Side-chain replacements in a minibinder against a MarR family regulator

The target is a MarR family transcriptional regulator from Nocardioides sp., possibly one domain of it: MVNASGSVTEVTEVDEVTELASDLVTRAARLVRELRRRLDLPAGIRVLSVLDEFGPSTVTQLATAYSCSQPTMTGLVNQLLEQDWATKEPHPTDTRASLVVATSAGAAALARARRLNGEAIRARLEQHPSLTTEELRTTVTVLRELLAVPVPEDYE

The starting design is a helical minibinder of 66 residues: PDPEFERLYREGERLIRRLRGPDRRHFAHQLAQTRRFYDRGIQSAAFVRYLLRLLLRRARRALAAQ

Computed backbone of the complex, before any changes:
Amino acid sequence: MVNASGSVTEVTEVDEVTELASDLVTRAARLVRELRRRLDLPAGIRVLSVLDEFGPSTVTQLATAYSCSQPTMTGLVNQLLEQDWATKEPHPTDTRASLVVATSAGAAALARARRLNGEAIRARLEQHPSLTTEELRTTVTVLRELLAVPVPEDYE
Amino acid sequence: PDPEFERLYREGERLIRRLRGPDRRHFAHQLAQTRRFYDRGIQSAAFVRYLLRLLLRRARRALAAQ
């Protein structure tokens, strides 16, 4: 398959779908990075998002979900504890581990960050009056459905 | 279904209705997540029951602080 060169191929719907899906991921990742940089949100917000998705978790589980080292995640968790955005609770079966649990204050911080993201996107949409609310709704629906497939292997 | 899970879940619903504002939203979200974890088998039943008990303790603490 020739990527960008002028070689003409029979483009099937299957090939186009793969290209669109790839482009979707690329552009979504870029959008998230630009929003994160523009809004200068604390790194702890992303850890709170993992907790929001998976519930109470050990540092090891958080490090895996966040794709970072355990020492890095320990530092992030300590920041959450210092800000009272999370607490530690005993693990029910492993006395050497603690569960990190988001507090109401942490949940509020995450909600605020999510509102700021939405407001930033809304502002961009106002600069593109040809984009409709229905198109936005369709985009959200597609993303929600793609993420609805559970892959709950062993987050325990 | 797990009768103990259902009992704890219903108790959570009752406590959360008494909470106000951000606490109510926060604990309601966490309660719904325990149902999802249980239904999808993401965590063992014993661990989910522990999470429910932890949630109830935290919700009671929040209610007492109102």

The binder meets the site with its second and third helices. The second runs past the target's Asp52 to Gly55 and Ala102 to Ala107, making mostly polar contacts. The third lies against the target's Pro56, the strand residues Glu89, Leu99 and Val101, and the loop around Pro92. All structures and outcomes here are computed, so a prediction of the interface, rather than an experiment, decides how each variant ranks. Each variant is built on and compared with the working design, the highest ranked so far.

The first variant has threonine in place of the binder's Asp23, a second-helix residue that hydrogen bonds to the target's Ser104. The modelled interaction gets weaker, and Asp23 stays. Threonine only grazes Ser104. Its neutral hydroxyl, on a short branched side chain, is probably a poorer partner for the serine than a carboxylate.

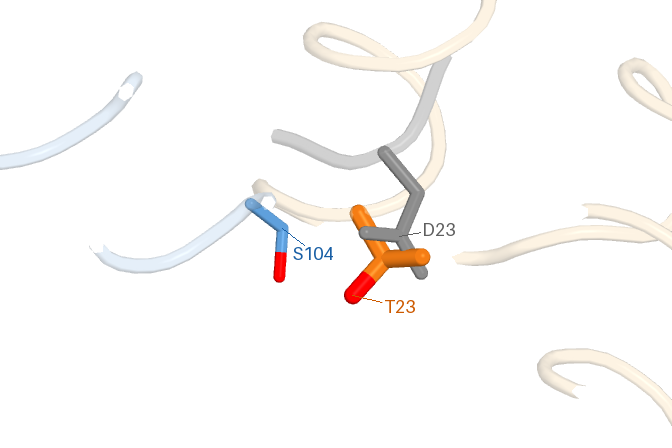
Threonine in place of Asp23 beside the target's Ser104, with the old side chain gray, the new one orange and target residues blue. The close-ups each come from a single predicted structure, whose polar contacts are dashed; a bond that most other predictions lack is treated as absent in the text.

Next come four binder replacements together: serine in place of Phe27, lysine in place of Ser44, histidine in place of Leu54 and tyrosine in place of Arg58. Phe27 brushes the target's Ser104, and Ser44, in a loop, has no steady contact. On the third helix, Leu54 rests on the target's Glu89, while Arg58 lies against Val101 and hydrogen bonds to the backbone of Ala102. The variant ranks far lower and is dropped. It has no reliable placement on the target, and the loss cannot be assigned to any one replacement.

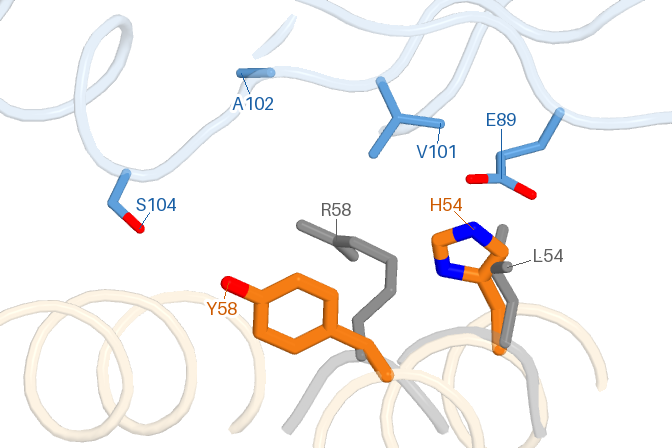
Histidine in place of Leu54 and tyrosine in place of Arg58, with the target's Glu89, Val101, Ala102 and Ser104.

Methionine in place of the binder's Arg58, on its own, changes the residue that touches the target's Val101 and Ala102. This ranks lower, so arginine remains. Methionine still leans on Val101, but the hydrogen bond to the Ala102 backbone is gone. Nonpolar contact alone appears to supply only part of what this position can offer.

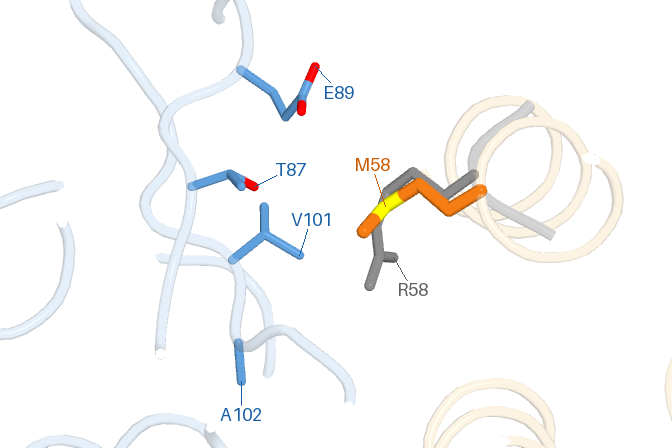
Methionine in place of Arg58, with the target's Thr87, Glu89, Val101 and Ala102.

The next variant has aspartate in place of the binder's Pro22, which sits at the start of the second helix without a steady target contact. The modelled interaction gets stronger, and this becomes the working design. Asp22 lightly touches the target's Ser104 and Ala108. Such faint contacts explain little, though aspartate generally suits the amino end of a helix and may help settle this one.

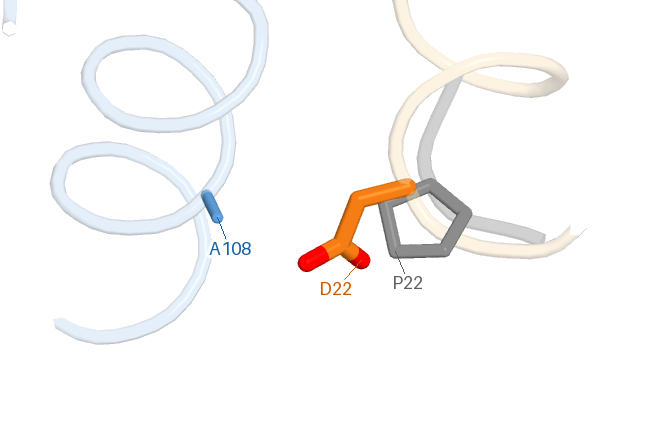
Aspartate in place of Pro22, near the target's Ala108.

Farther along that helix, aspartate goes in place of the binder's Phe37, whose ring rests against the target's Phe54. The ranking falls steeply, and Phe37 is kept. The prediction no longer settles on a trustworthy complex. A small charged group presumably cannot stand in for an aromatic ring, and it would be costly to shield from water against a nonpolar partner.

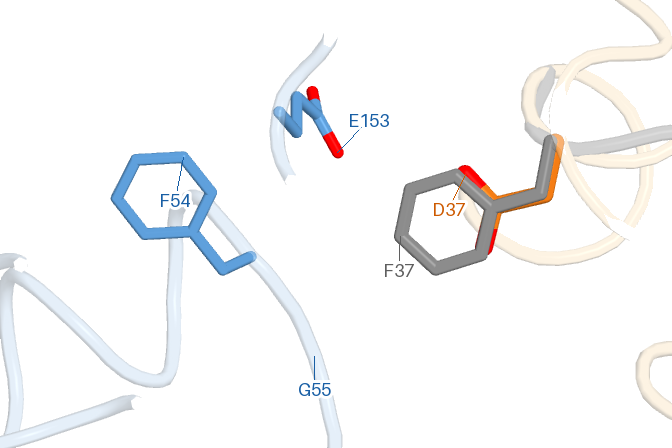
Aspartate in place of Phe37, laid onto the earlier design's pose, with the target's Phe54, Gly55 and Glu153.

Another second-helix variant has tyrosine in place of the binder's His29, which sits against the target's Asp52 and hydrogen bonds to both its side chain and its backbone. The modelled interaction gets much weaker, and histidine stays. Tyrosine keeps the side-chain bond and the packing but loses the backbone bond. The binder's His26 also loses its hold on the target's Ala102 and Thr103, suggesting that the longer ring disturbs how the helix is seated.

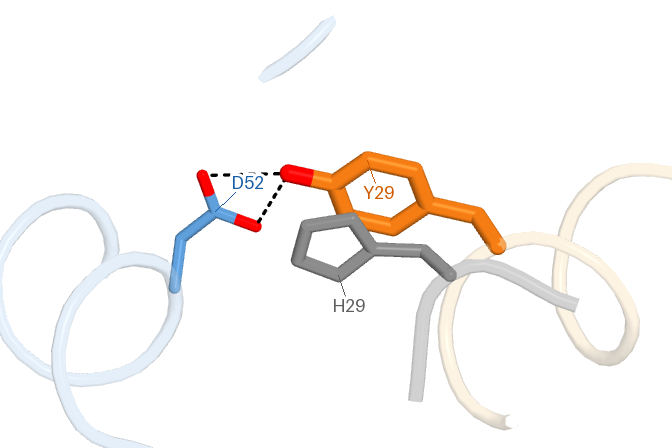
Tyrosine in place of His29, beside the target's Asp52.

Tyrosine in place of the binder's Phe27 adds a hydroxyl to a ring that only skims the target's Ser104. The variant ranks higher and becomes the working design, now carrying Asp22 and Tyr27. The tyrosine has no steady target contact, but the binder's Arg58 gains a hydrogen bond to the target's Thr87 and a salt bridge with Glu89. The benefit may be indirect, through a small adjustment of the binder's helices.

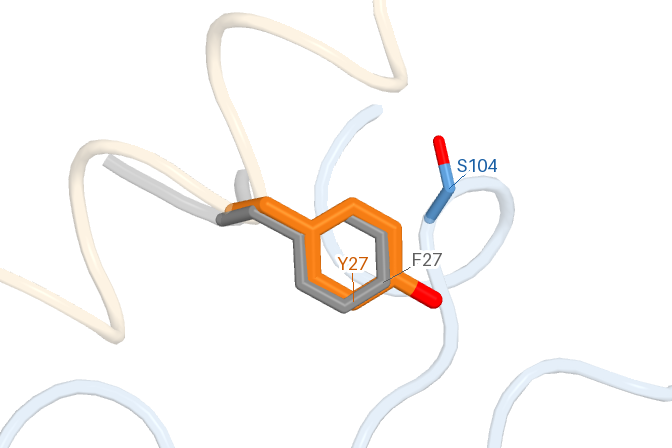
Tyrosine in place of Phe27, near the target's Ser104.

A combined variant puts histidine in place of the binder's Asp23, leucine in place of Phe37, tryptophan in place of Tyr50 and isoleucine in place of Arg58. Asp23 bonds to the target's Ser104, and Phe37 covers Phe54 and Gly55. Tyr50, on the third helix, hydrogen bonds to the backbone of the target's Pro90 and lies against Pro92 and Leu99, while Arg58 engages Thr87, Glu89, Val101 and Ala102. It ranks far lower and is set aside. No dependable binding arrangement emerges. Altering several contact points at once probably removes too much support, but their shares cannot be separated.

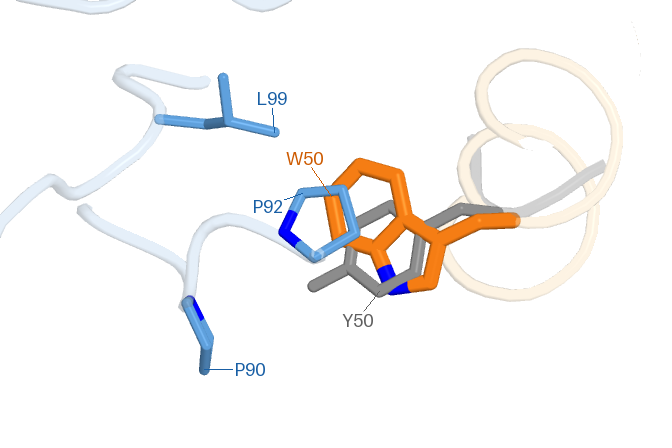
Tryptophan in place of Tyr50, laid onto the earlier design's pose, with the target's Pro90, Pro92 and Leu99.

In the loop between the binder's second and third helices, isoleucine goes in place of Gln43, which has no steady target contact. The modelled interaction weakens sharply, and Gln43 is retained. Yet contacts appear with the target's carboxy-terminal tail: Ile43 meets Tyr155, the binder's Ser44 meets Glu156, and its Phe47 meets both. These do not explain the loss, although a nonpolar residue may be ill suited to a spot beside so acidic a tail.

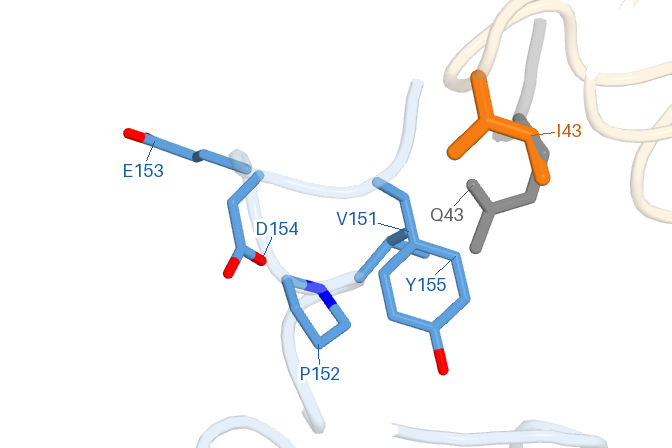
Isoleucine in place of Gln43, with the target's Val151, Pro152, Glu153, Asp154 and Tyr155.

Valine in place of the binder's Ala45 enlarges a residue at the start of the third helix that makes no steady contact. The ranking is essentially unchanged, and the working design keeps alanine. Valine does not engage the target either, which likely explains why the extra bulk matters so little.

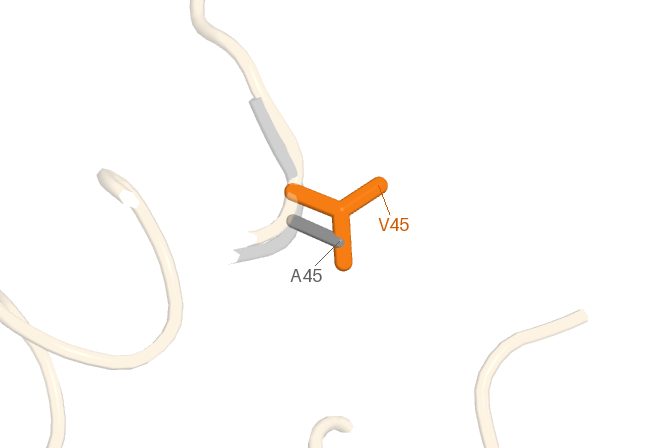
Valine in place of Ala45, with no target residue close enough to be drawn.

The following variant has alanine in place of the binder's Tyr27, asparagine in place of Gln30, arginine in place of Ile42 and methionine in place of Arg58. Tyr27 and the loop residue Ile42 have no steady contacts, Gln30 brushes the target's Val101 and Ala102, and Arg58 reaches those residues plus Thr87 and Glu89. The modelled interaction is much weaker, and none of these is carried forward. Ala27 and Asn30 make no steady contact, Arg42 lies against the target's Val151, and Met58 keeps only Val101. The binder's Phe37 also leaves the target's Phe54, and its Phe47 leaves Leu99. Methionine probably contributes, given its earlier result, but the rest cannot be apportioned.

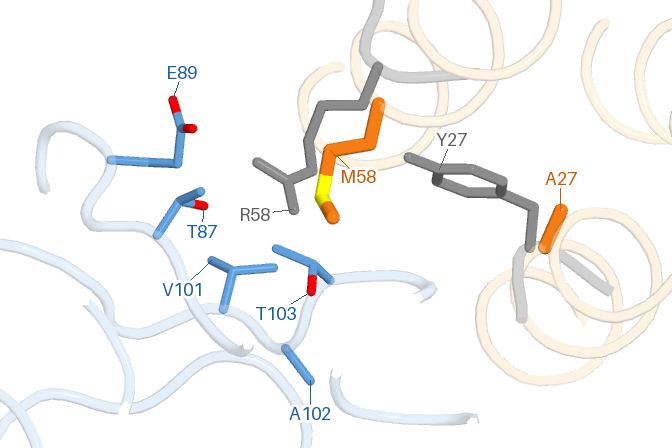
Methionine in place of Arg58 and alanine in place of Tyr27, with the target's Thr87, Glu89, Val101, Ala102 and Thr103.

Methionine in place of the binder's Arg58 now comes alone on the design with Asp22 and Tyr27, where arginine makes polar contacts with the target's Thr87, Glu89 and Ala102 and rests on Val101. It ranks lower, leaving arginine in place. Only the Val101 contact survives, which again suggests that this position benefits from a group able to donate hydrogen bonds.

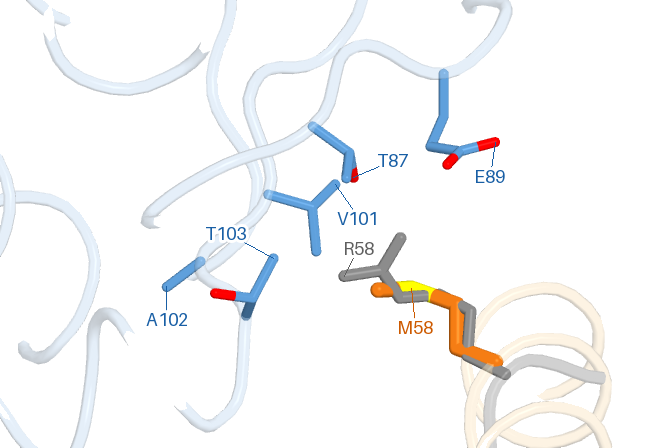
Methionine in place of Arg58, shown with the target's Thr87, Glu89, Val101, Ala102 and Thr103.

The same working design also receives tyrosine in place of His29, the binder residue bonded to the side chain and backbone of the target's Asp52. The variant ranks far lower and is not kept. The backbone bond disappears and the binder shifts. Its Arg36 gains a hydrogen bond to the backbone of the target's Glu53, but its Asp23 loses the side-chain bond to Ser104 and its His26 lets go of Ala102. Tyrosine seems too long to meet Asp52 while the rest of the helix stays put.

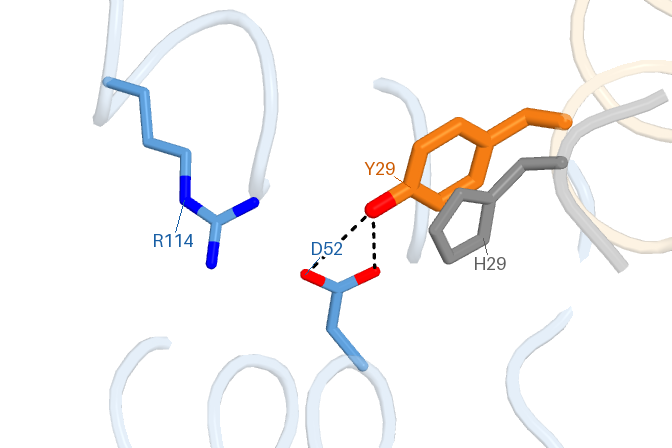
Tyrosine in place of His29, with the target's Asp52 and Arg114.

Around the binder's connecting loop, a variant has glutamate in place of Arg40, arginine in place of Ile42, aspartate in place of Gln43 and glutamate in place of Ala46. None of the old residues touches the target steadily. The modelled interaction gets stronger, and all four enter the working design. Arg42 hydrogen bonds to the backbone of the target's Phe54 and lies against Tyr155. The acidic residues make only glancing contacts: Glu40 with the target's Val151, Asp43 with Tyr155 and Glu156, and Glu46 with Thr93. Meanwhile the binder's Arg58 loses its salt bridge with the target's Glu89. Arg42 has the clearest new contacts, but it also appeared in a much lower ranked combination, so the gain belongs to the set.

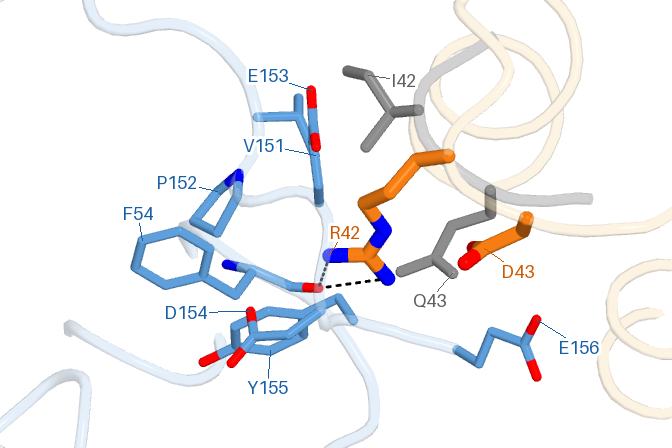
Arginine in place of Ile42 and aspartate in place of Gln43, with the target's Phe54 and Val151 through Glu156.

On the third helix, glutamate goes in place of the binder's Phe47, which lies against the target's Pro92 and Leu99. The ranking drops a long way, and phenylalanine stays. The binder no longer has a credible position on the target. Proline and leucine offer a nonpolar surface, which likely suits a ring and gives a carboxylate nothing in return for the water it sheds.

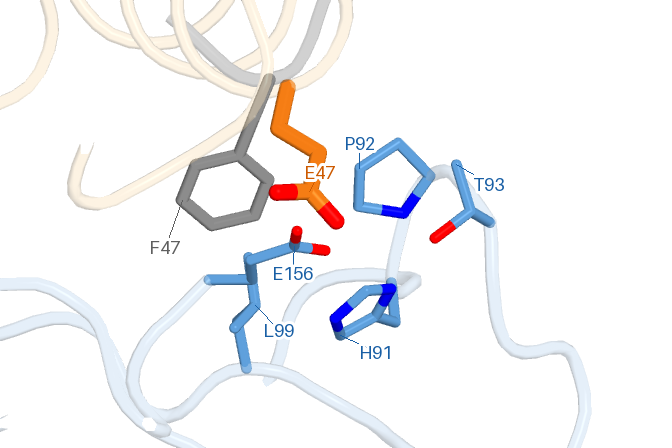
Glutamate in place of Phe47, laid onto the earlier design's pose, with the target's His91, Pro92, Thr93, Leu99 and Glu156.

Next is histidine in place of the binder's Arg58, whose steady contact in this design is the hydrogen bond to the backbone of the target's Ala102. The modelled interaction stays about level, and arginine is retained. Histidine gives up that bond and forms one with the target's Glu89. Taken with the methionine variants, this suggests that hydrogen bonding here matters more than the particular partner.

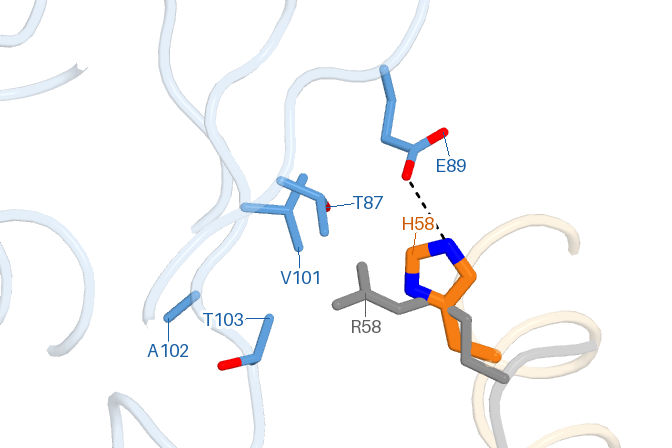
Histidine in place of Arg58, with the target's Thr87, Glu89, Val101, Ala102 and Thr103.

Threonine in place of the binder's Arg42 shortens the loop residue that bonds to the backbone of the target's Phe54 and rests on Tyr155. The modelled interaction gets far weaker, so Arg42 stays. Threonine makes no steady contact, and the binder moves on the target. In this design, arginine's reach and its hydrogen-bonding tip appear to help anchor the loop.

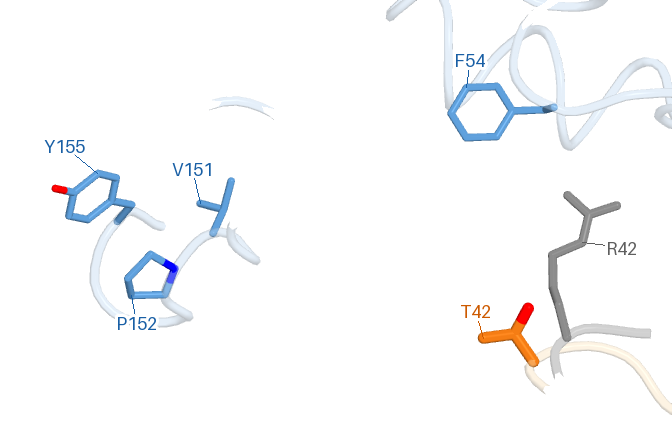
Threonine in place of Arg42, with the target's Phe54, Val151, Pro152 and Tyr155.

The best design overall carries Asp22, Tyr27, Glu40, Arg42, Asp43 and Glu46. It ranks far higher than the start and has a confidently predicted interface. Its sequence is: PDPEFERLYREGERLIRRLRGDDRRHYAHQLAQTRRFYDEGRDSAEFVRYLLRLLLRRARRALAAQ

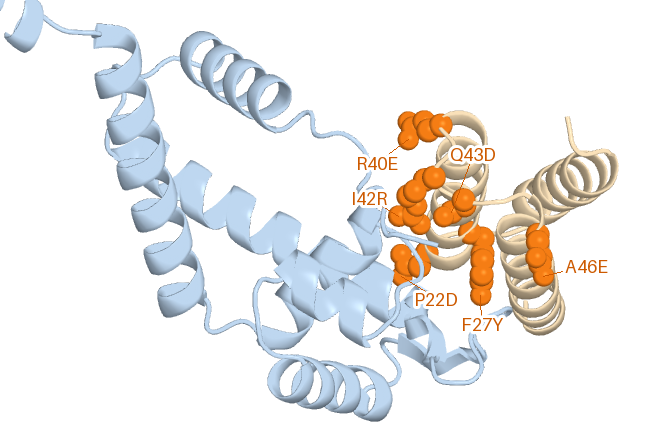
The whole final complex, with the target pale blue, the binder pale orange and side chains that differ from the start as orange spheres.

Against this target, the predictions favor aromatic cover for the nonpolar patches, with the binder's Phe37 on the target's Phe54 and its Phe47 on Pro92 and Leu99. They also favor well-fitted polar groups: aspartate at binder position 23 for the target's Ser104, a compact histidine at 29 for Asp52, a long arginine at 42 for the Phe54 backbone and Tyr155, and a donor such as arginine or histidine at 58 for Ala102 or Glu89. The binder's His26, Gln33 and Tyr50 add hydrogen bonds to the target's backbone, and its Leu51 and Leu54 add packing, though none was changed alone. At the margins, Asp22 and Tyr27 each help, while the acidic residues at 40, 43 and 46 are supported only together with Arg42. The predictions argue against acidic groups at binder positions 37 and 47, tyrosine at 29, threonine at 23 or 42, methionine at 58, and isoleucine at 43, even though that last replacement adds contacts.